The target is an RNA methyltransferase from Candidatus Bathyarchaeota archaeon, possibly a single domain of it.

Target sequence: MREFNLIVTCPRGMEFDAVYNIKDLLSEVGDSEAEAWETDISGLILAKTRLDPIEAVRRIRDYVKANPDRVGVVKRIIPIQRYVQSRIEAIVDAVRELKDMIKENEKFRITIEKRHTQLGSREIIVEAAKLIDRKVDLENPDKIVLIEIVGPMTGISILKPSDIVNLEKEVSGAG

Starting minibinder: MSRARRSASAPLTLGTVPVRIVLTRDDGHERWDVAAAGLLQFAVPEGRRRFDAAIDEVERRVRAQ

Structure prediction before any mutation:
Amino acid sequence: MREFNLIVTCPRGMEFDAVYNIKDLLSEVGDSEAEAWETDISGLILAKTRLDPIEAVRRIRDYVKANPDRVGVVKRIIPIQRYVQSRIEAIVDAVRELKDMIKENEKFRITIEKRHTQLGSREIIVEAAKLIDRKVDLENPDKIVLIEIVGPMTGISILKPSDIVNLEKEVSGAG
Amino acid sequence: MSRARRSASAPLTLGTVPVRIVLTRDDGHERWDVAAAGLLQFAVPEGRRRFDAAIDEVERRVRAQ
Repeated sequence: MREFNLIVTCPRGMEFDAVYNIKDLLSEVGDSEAEAWETDISGLILAKTRLDPIEAVRRIRDYVKANPDRVGVVKRIIPIQRYVQSRIEAIVDAVRELKDMIKENEKFRITIEKRHTQLGSREIIVEAAKLIDRKVDLENPDKIVLIEIVGPMTGISILKPSDIVNLEKEVSGAG
Repeated sequence: MSRARRSASAPLTLGTVPVRIVLTRDDGHERWDVAAAGLLQFAVPEGRRRFDAAIDEVERRVRAQ
């Protein structure tokens, strides 16, 4: 599987269009050389930007808010900070590298999303939670420990809820 | 029959530290949202047992839908 730093969702069957849509959005915000490709997972494509992935997602959100007619088939855009094998040891090591992004006064939750894997969530949650001595909040966290398992590879990020973009929600009410 | 989104939650508390778990399962996609932290929750045997029971319960509820 090619290395990615963005996970992008779309309606089932729209993966080809989503590849062009995300590349166009990335070009508009400063990366005309971004890569994107289909997977064997329905409604999911992957991308690689030369931009910092959190910055790229933030720019795309701002761009789409200013240009709501530029939303296509892309739904969610998820920035990825670490790309590792879908193995508990590799996932836990990535969380250990990133955990200091949760400041002393901040609250967090763990989110695991899994596709095309038999890797169990229970031990990942236990080992990740053991590494982090911060307050928790399911509904209103300051940071999300995000674990995105996509078959044999896993993306890991520790980010603000607003760093994950849902383009449908960004333009709802725009009309 | 079309696949519908399935979601279940199992709140639990160990002492004064709340643990909240939500499992959402949707046609080939599974999402866990978990509010749990620290060695206190998982170093104490009762804390780990309650966490395991909550996981089993949310999986059971989603499977039963």

Every structure and every effect on binding described here is a computed prediction, not a measurement.

The first mutant combines E30D and D33N in the binder's third strand with F51Q in its second helix. The modeled complex suggests that these swaps greatly loosen binding. No reliable placement emerges, so only the old contacts are known: Glu30 and Asp33 form salt bridges with target Lys114 and Arg109, and Phe51 lies against target Ile125 and Val126. Shortening one acid, neutralizing the other and making a hydrophobic contact polar could each contribute.

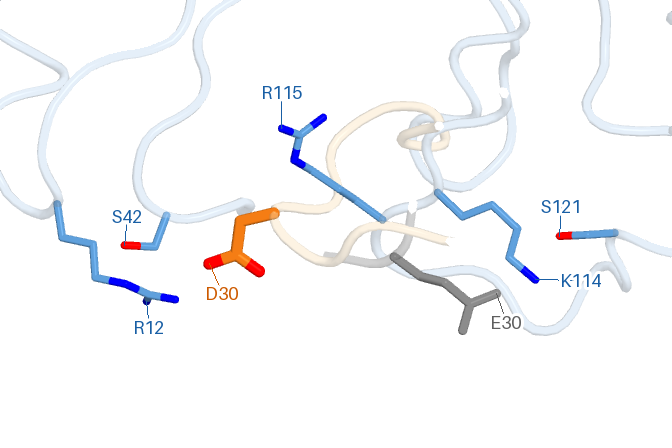
E30D laid onto the earlier pose near target Lys114, Arg115 and Ser121, with the old side chain gray, the new one orange and target residues blue. Throughout, dashed lines are the polar contacts of just the one model drawn; the discussion ignores those that don't recur across predictions.

What E30N does on its own, basically, is reduce predicted binding. Asn30 keeps the backbone hydrogen bond to target Lys114 but loses glutamate's salt bridge and packing with that lysine. A long, acidic side chain seems to suit this spot better than a short, neutral one.

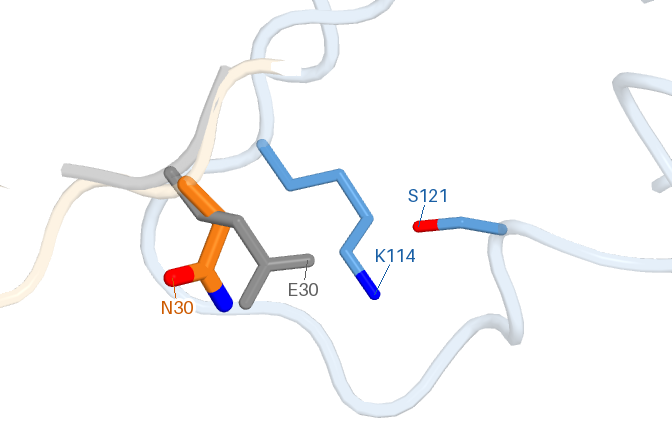
E30N with target Lys114 and Ser121.

The predicted binding call for W32Q and V34M in the third strand, together with F51M, is a large loss. The mutant cannot be placed with confidence. In the parent sequence all three residues touch target Ile125, and Trp32 also hydrogen-bonds to target Ser121. Flexible replacements probably fit this hydrophobic cluster poorly, though their effects cannot be separated.

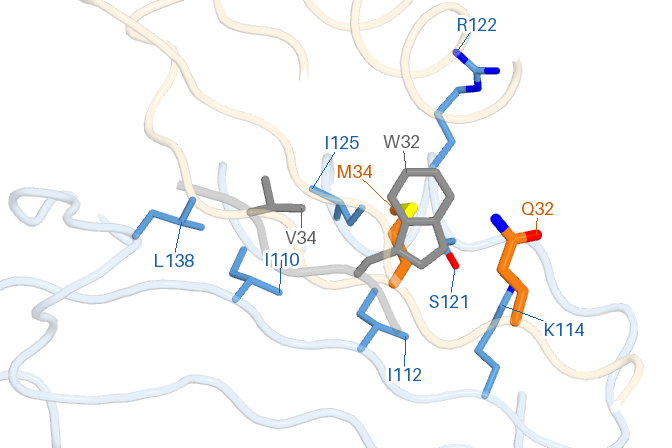
W32Q and V34M laid onto the earlier pose near target Ile110, Ile112, Ser121 and Ile125.

When A35G in the third strand, F42V in the first helix and E59K in the second are introduced, predicted binding is much weakened. Without alanine's methyl group, Gly35 only grazes target Val136 and Leu138. Val42 still reaches target Lys130 but loses Val126, and Lys59 puts a positive charge near target Arg122. Both thinner packing and repulsion are plausible causes.

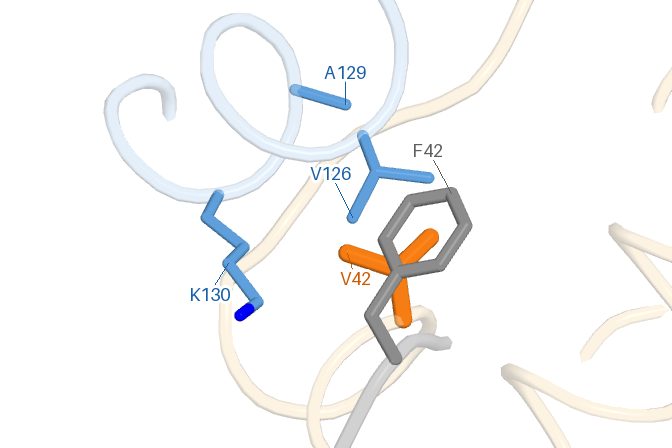
F42V with target Val126, Ala129 and Lys130.

The modeled complex suggests that R31I in the third strand, with F42A and F51D, loosens binding sharply. Its geometry is too uncertain to read new contacts. Binder Arg31 rests on target Thr111 and Glu113, although it sits near the like charges of target Arg76 and Arg109. Any relief from removing it may be outweighed by losing both aromatic rings around target Val126.

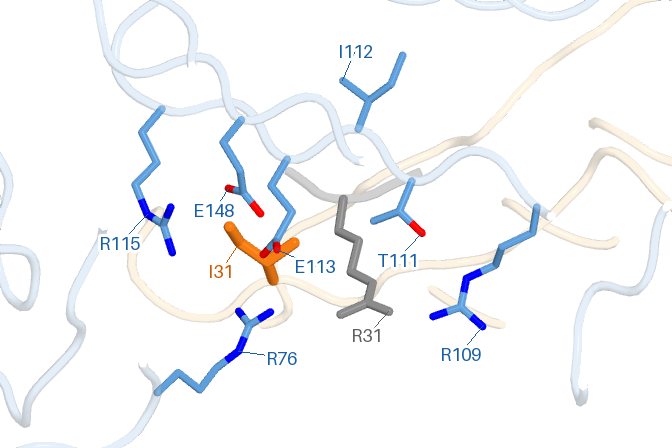
R31I laid onto the earlier pose near target Arg76, Arg109, Thr111 and Glu113.

What E30P does, basically, is cut predicted binding severely. No dependable pose remains. Proline lacks both glutamate's charge and a backbone NH, so it probably disrupts the strand pairing with target Lys114, which the less damaging asparagine preserves.

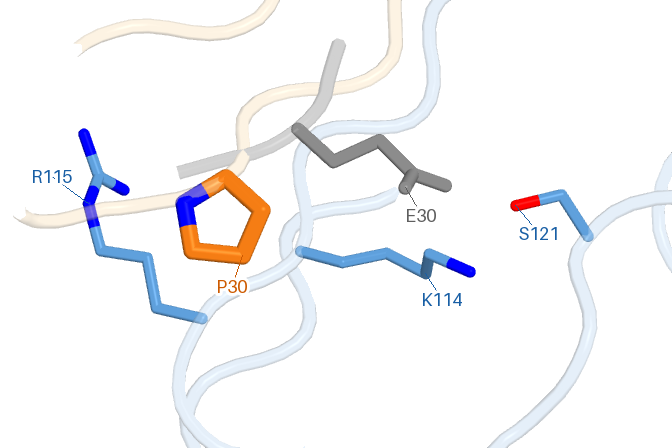
E30P laid onto the earlier pose near target Lys114 and Arg115.

For A37Y in the loop after the third strand, F42W, and R48H in the second helix, the computed call is a large loss of binding. Tyr37 reaches target Lys135 and Val136, where alanine makes only faint contact. However, Trp42 keeps target Lys130 without Val126, and His48 gives up both Val126 and arginine's salt bridge to target Glu123. Binder Gly38 also loses its backbone hydrogen bond to target Ala129. The added bulk apparently does not make up for these losses.

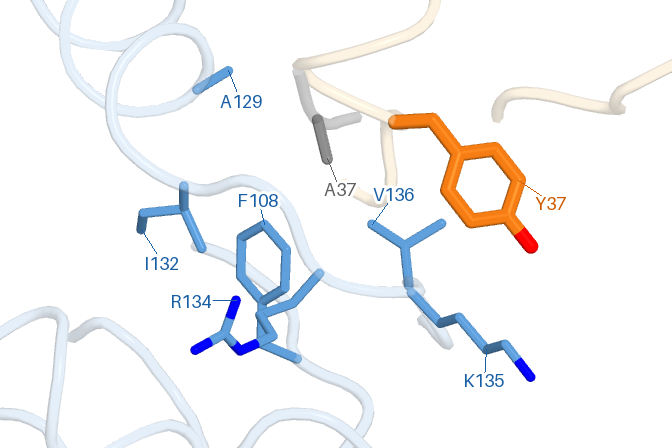
A37Y with target Phe108, Arg134, Lys135 and Val136.

When I55Y is introduced into the second helix, predicted binding is improved. Isoleucine contacts only target Arg122, whereas tyrosine spreads across Ser121, Arg122 and Ile125 and hydrogen-bonds to the Arg122 backbone. The broader coverage of the target helix likely explains the gain, even though binder Asp52 loses a backbone hydrogen bond with Arg122. This mutant becomes the parent sequence.

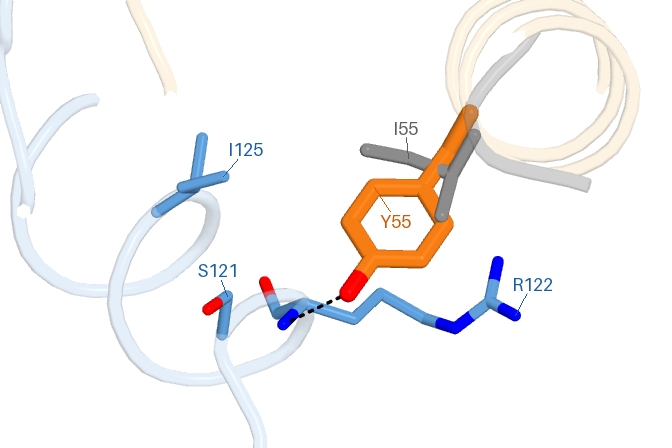
I55Y with target Ser121, Arg122 and Ile125.

The modeled complex suggests that H29P, in the third strand, loosens binding. Pro29 still lies against target Glu113 and Arg115 but lacks histidine's hydrogen bonds to them, while binder Asp27 gains a backbone hydrogen bond with target Arg12. The cost may come from the missing bonds or from proline's poor fit in a strand.

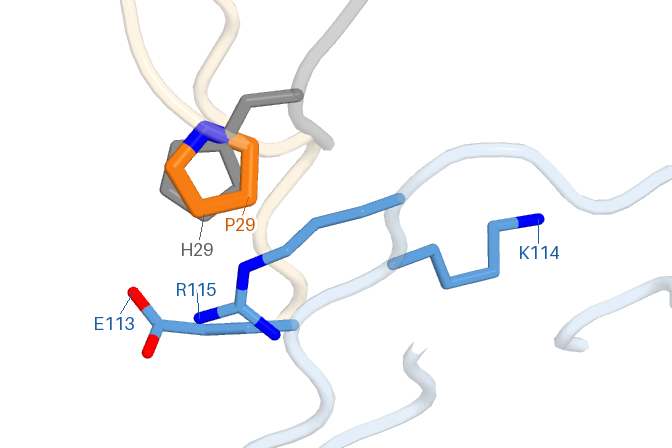
H29P with target Glu113, Lys114 and Arg115.

What A35D does, basically, is lower predicted binding. Asp35 forms a salt bridge with target Arg109 and keeps Leu138, and binder Arg31 gains a salt bridge with target Glu113. But the contact with target Val136 goes, as do the links from binder Gly38 to target Ala129 and binder Phe42 to target Lys130. A charge on this hydrophobic patch seems to unsettle the neighboring contacts.

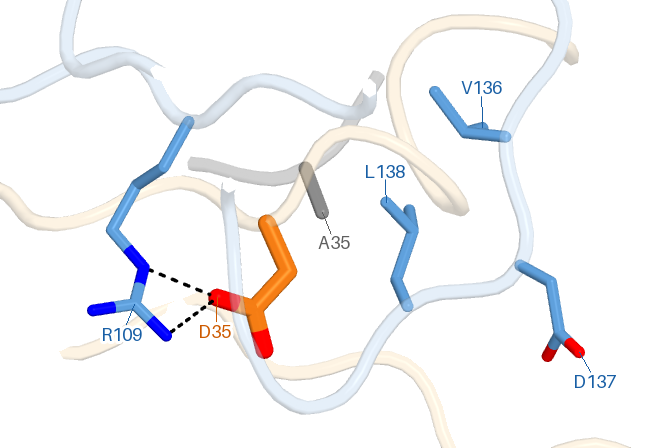
A35D with target Arg109, Val136 and Leu138.

The predicted call for H29P and A37K, plus L39A in the first helix, is a loss of binding. Pro29 again lacks histidine's hydrogen bonds. Position 37 shifts from target Phe108 to Val136, and Ala39 still touches target Lys130, as leucine does. Since H29P is unfavorable alone, the other swaps are hard to judge.

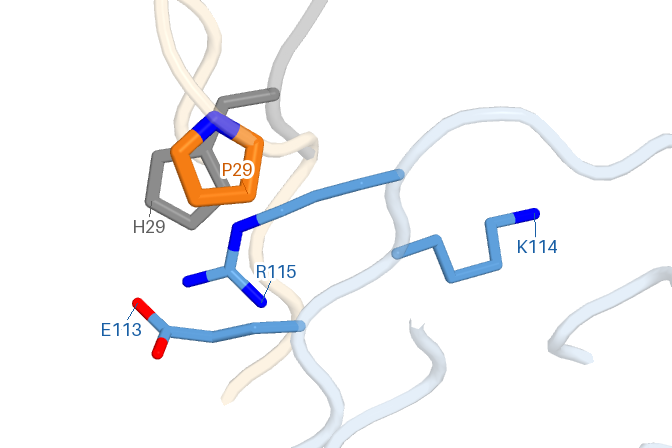
H29P beside target Glu113 and Arg115.

When H29P and A37K are introduced with Q41E in the first helix, modeled binding is greatly weakened. Pro29 behaves as before, Lys37 leaves target Phe108 and only brushes Val136, and binder Trp32 and Tyr55 both lose target Ile125. That looser hydrophobic cluster may matter, but position 41 has no stable target contact in either form, so the link to the swaps is unclear.

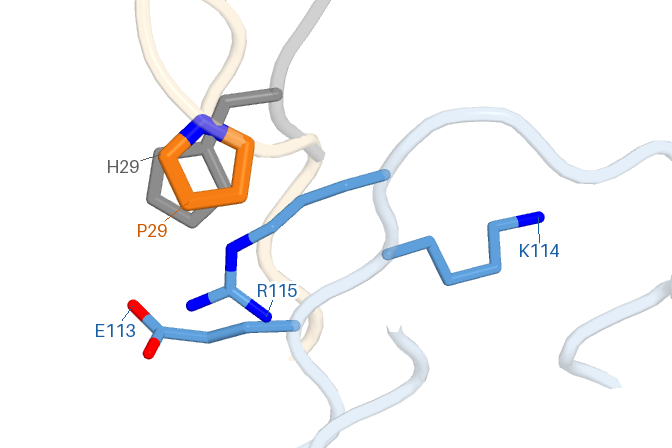
H29P near target Glu113, Lys114 and Arg115.

The modeled complex suggests that M1W at the binder's N terminus, with D33I and V34W, loosens binding drastically. The mutant finds no trustworthy pose. Met1 has no lasting target contact, so the strand swaps are likelier causes. Isoleucine cannot replace Asp33's salt bridge to target Arg109 or its hydrogen bond to Thr111, and tryptophan may crowd the space Val34 fills beside target Ile125.

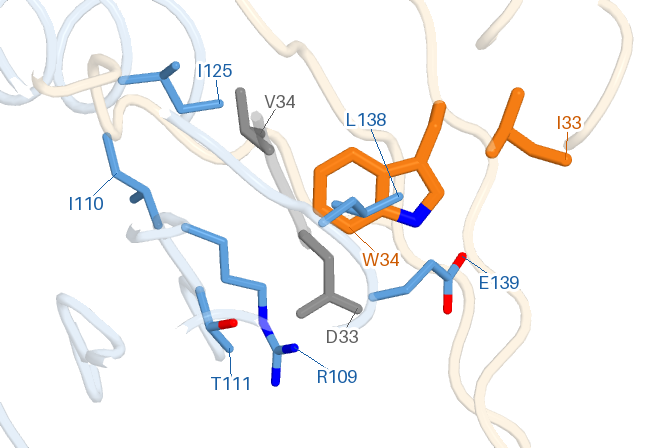
V34W and D33I laid onto the earlier pose near target Arg109, Ile110, Thr111 and Ile125.

What R20H in the second strand, A37K, and V62A in the second helix do, basically, is leave predicted binding about where it was. His20 keeps target Leu138 but drops arginine's salt bridge to Glu139. Lys37 trades target Phe108 for glancing contacts with Asp133, Arg134 and Val136, and binder Gly38 loses its bond to target Ala129. Position 62 stays off the interface, and the parent sequence is kept.

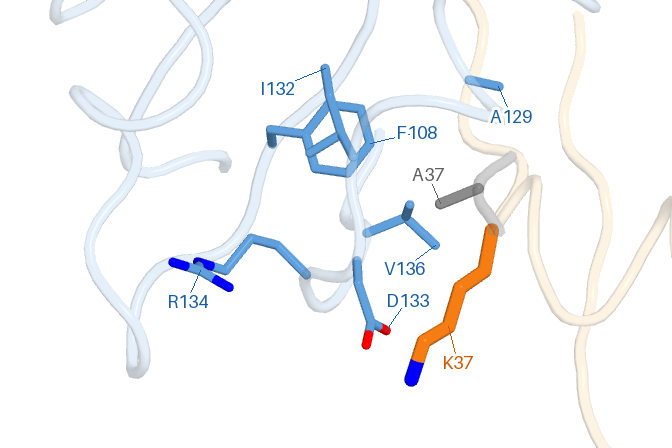
A37K with target Phe108, Asp133, Arg134 and Val136.

The predicted binding call for R20H and A37K, now with G47H in the second helix, is a gain. His20 again keeps only target Leu138. This time Lys37 lies along target Phe108, Arg134 and Val136 and forms a salt bridge with Asp133. Binder Leu39 and Asp52 gain backbone hydrogen bonds with target Lys130 and Arg122, respectively, while binder Phe42 loses target Ala129. Position 47 makes no persistent target contact, so the contacts do not explain why the lysine settles differently here. All three swaps pass into the parent sequence.

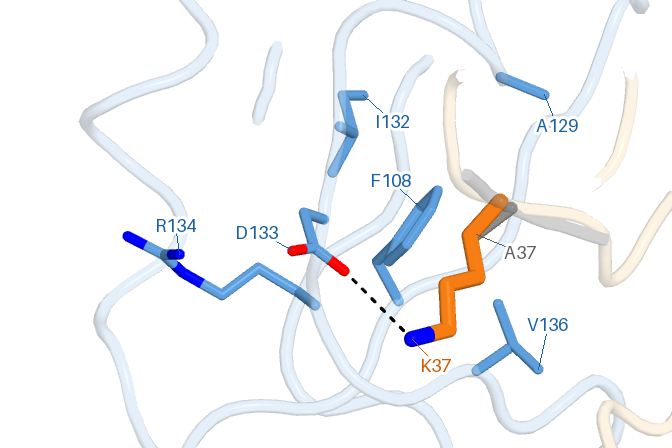
A37K among target Phe108, Asp133, Arg134 and Val136.

When A4S near the N terminus, H29E and Y55F are introduced, predicted binding is essentially unchanged. Position 4 stays clear of the target, and Glu29 loses histidine's hydrogen bonds, only skimming target Lys114 and Arg115. Phe55 keeps target Ser121 and Arg122 but loses Ile125 and the hydrogen bond. Binder Phe51 and Asp52 also shed contacts, perhaps offset as binder Val22 reaches target Leu138 and binder Arg31 pairs with target Glu113. Histidine's bonds thus look dispensable here, hinting that proline's drawback at 29 is its backbone. The swaps are not kept.

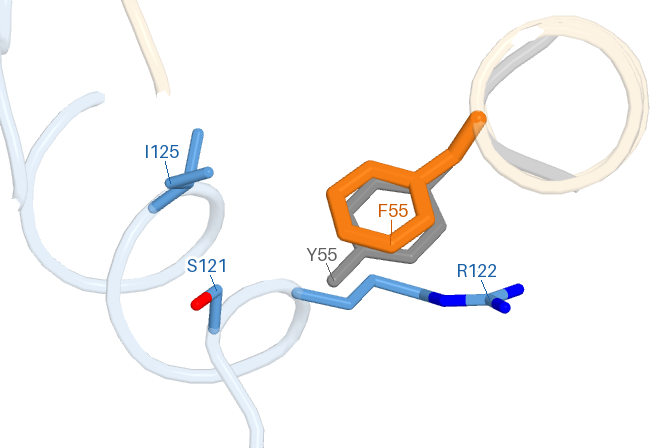
Y55F with target Ser121, Arg122 and Ile125.

The modeled complex suggests that H29P and L39A, with R63A late in the second helix, loosen binding greatly. Pro29 keeps only its packing, and position 63 is off the interface. Ala39 loses both the packing and the backbone hydrogen bond that leucine makes with target Lys130. Nearby contacts rearrange: binder Ala36 replaces Ala35 against target Val136, and binder Lys37 leaves target Phe108, suggesting that the loop slips.

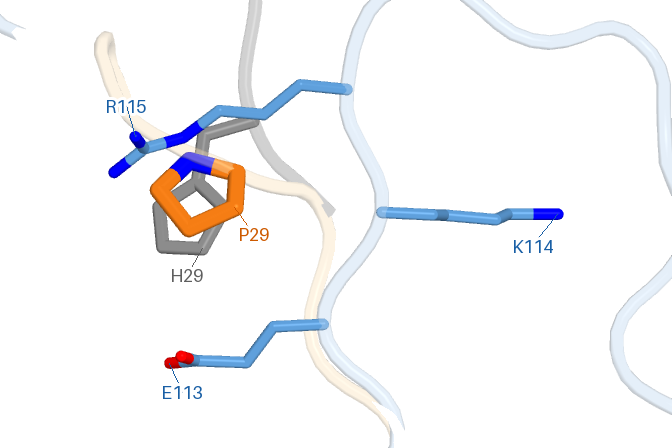
H29P next to target Glu113 and Arg115.

What I21L does in the second strand, basically, is leave predicted binding much the same. Neither residue holds a contact with the target, so a conservative swap has little to alter. The parent sequence stays.

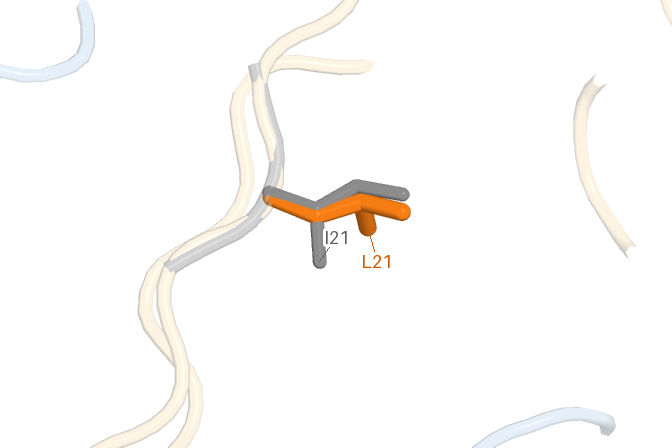
I21L, with no target residue close enough to be drawn.

The computed binding call for L39A alone is a large loss. Ala39 lets go of target Lys130 and just grazes Asp133. Binder Lys37 loses target Phe108, Arg134 and its salt bridge to Asp133, which new contacts from binder Asp33 and Ala35 apparently cannot replace. Leucine probably holds the loop in place in this parent sequence. The earlier mutant in which Ala39 still reaches Lys130 suffers less, so the cost may depend on context.

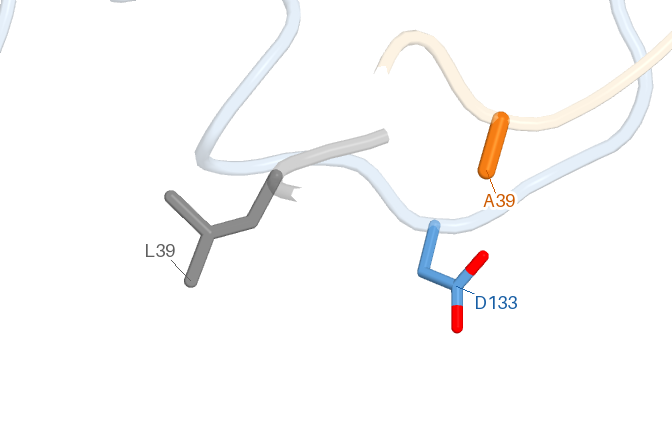
L39A near target Asp133, with the old binder laid onto the new pose.

The best design overall carries R20H, A37K, G47H and I55Y. It has a confidently modeled interface and is predicted to bind far better than the starting minibinder.

Final sequence: MSRARRSASAPLTLGTVPVHIVLTRDDGHERWDVAAKGLLQFAVPEHRRRFDAAYDEVERRVRAQ

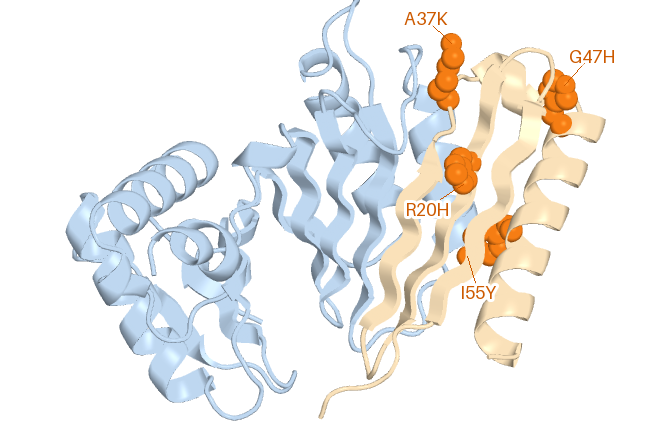
The whole final complex, with the target pale blue, the binder pale orange and the side chains that differ from the start as orange spheres.

The predictions favor a binder strand that pairs with the target backbone at Ile110, Ile112 and Lys114, through binder positions 34, 32 and 30. Along it they favor glutamate at 30 for target Lys114 and a small nonpolar residue at 35 for target Val136 and Leu138. Binder Asp33 complements target Arg109, though it is never changed alone.

Against the target helix, they favor an aromatic ring at binder position 55 and leucine at 39, beside target Lys130. Binder Trp32, Val34, Phe42 and Phe51 cover target Ile125 and Val126 and look worth keeping, on evidence from combined swaps only. Binder Arg48 meets target Glu123, and binder Asp52 and Asp56 meet target Arg122. Lysine at 37 can pair with target Asp133, but does so only in some backgrounds.

The predictions disfavor proline at binder positions 29 and 30, asparagine at 30, aspartate at 35 and alanine at 39, as well as combinations that shrink the aromatic residues facing the target helix or make them polar.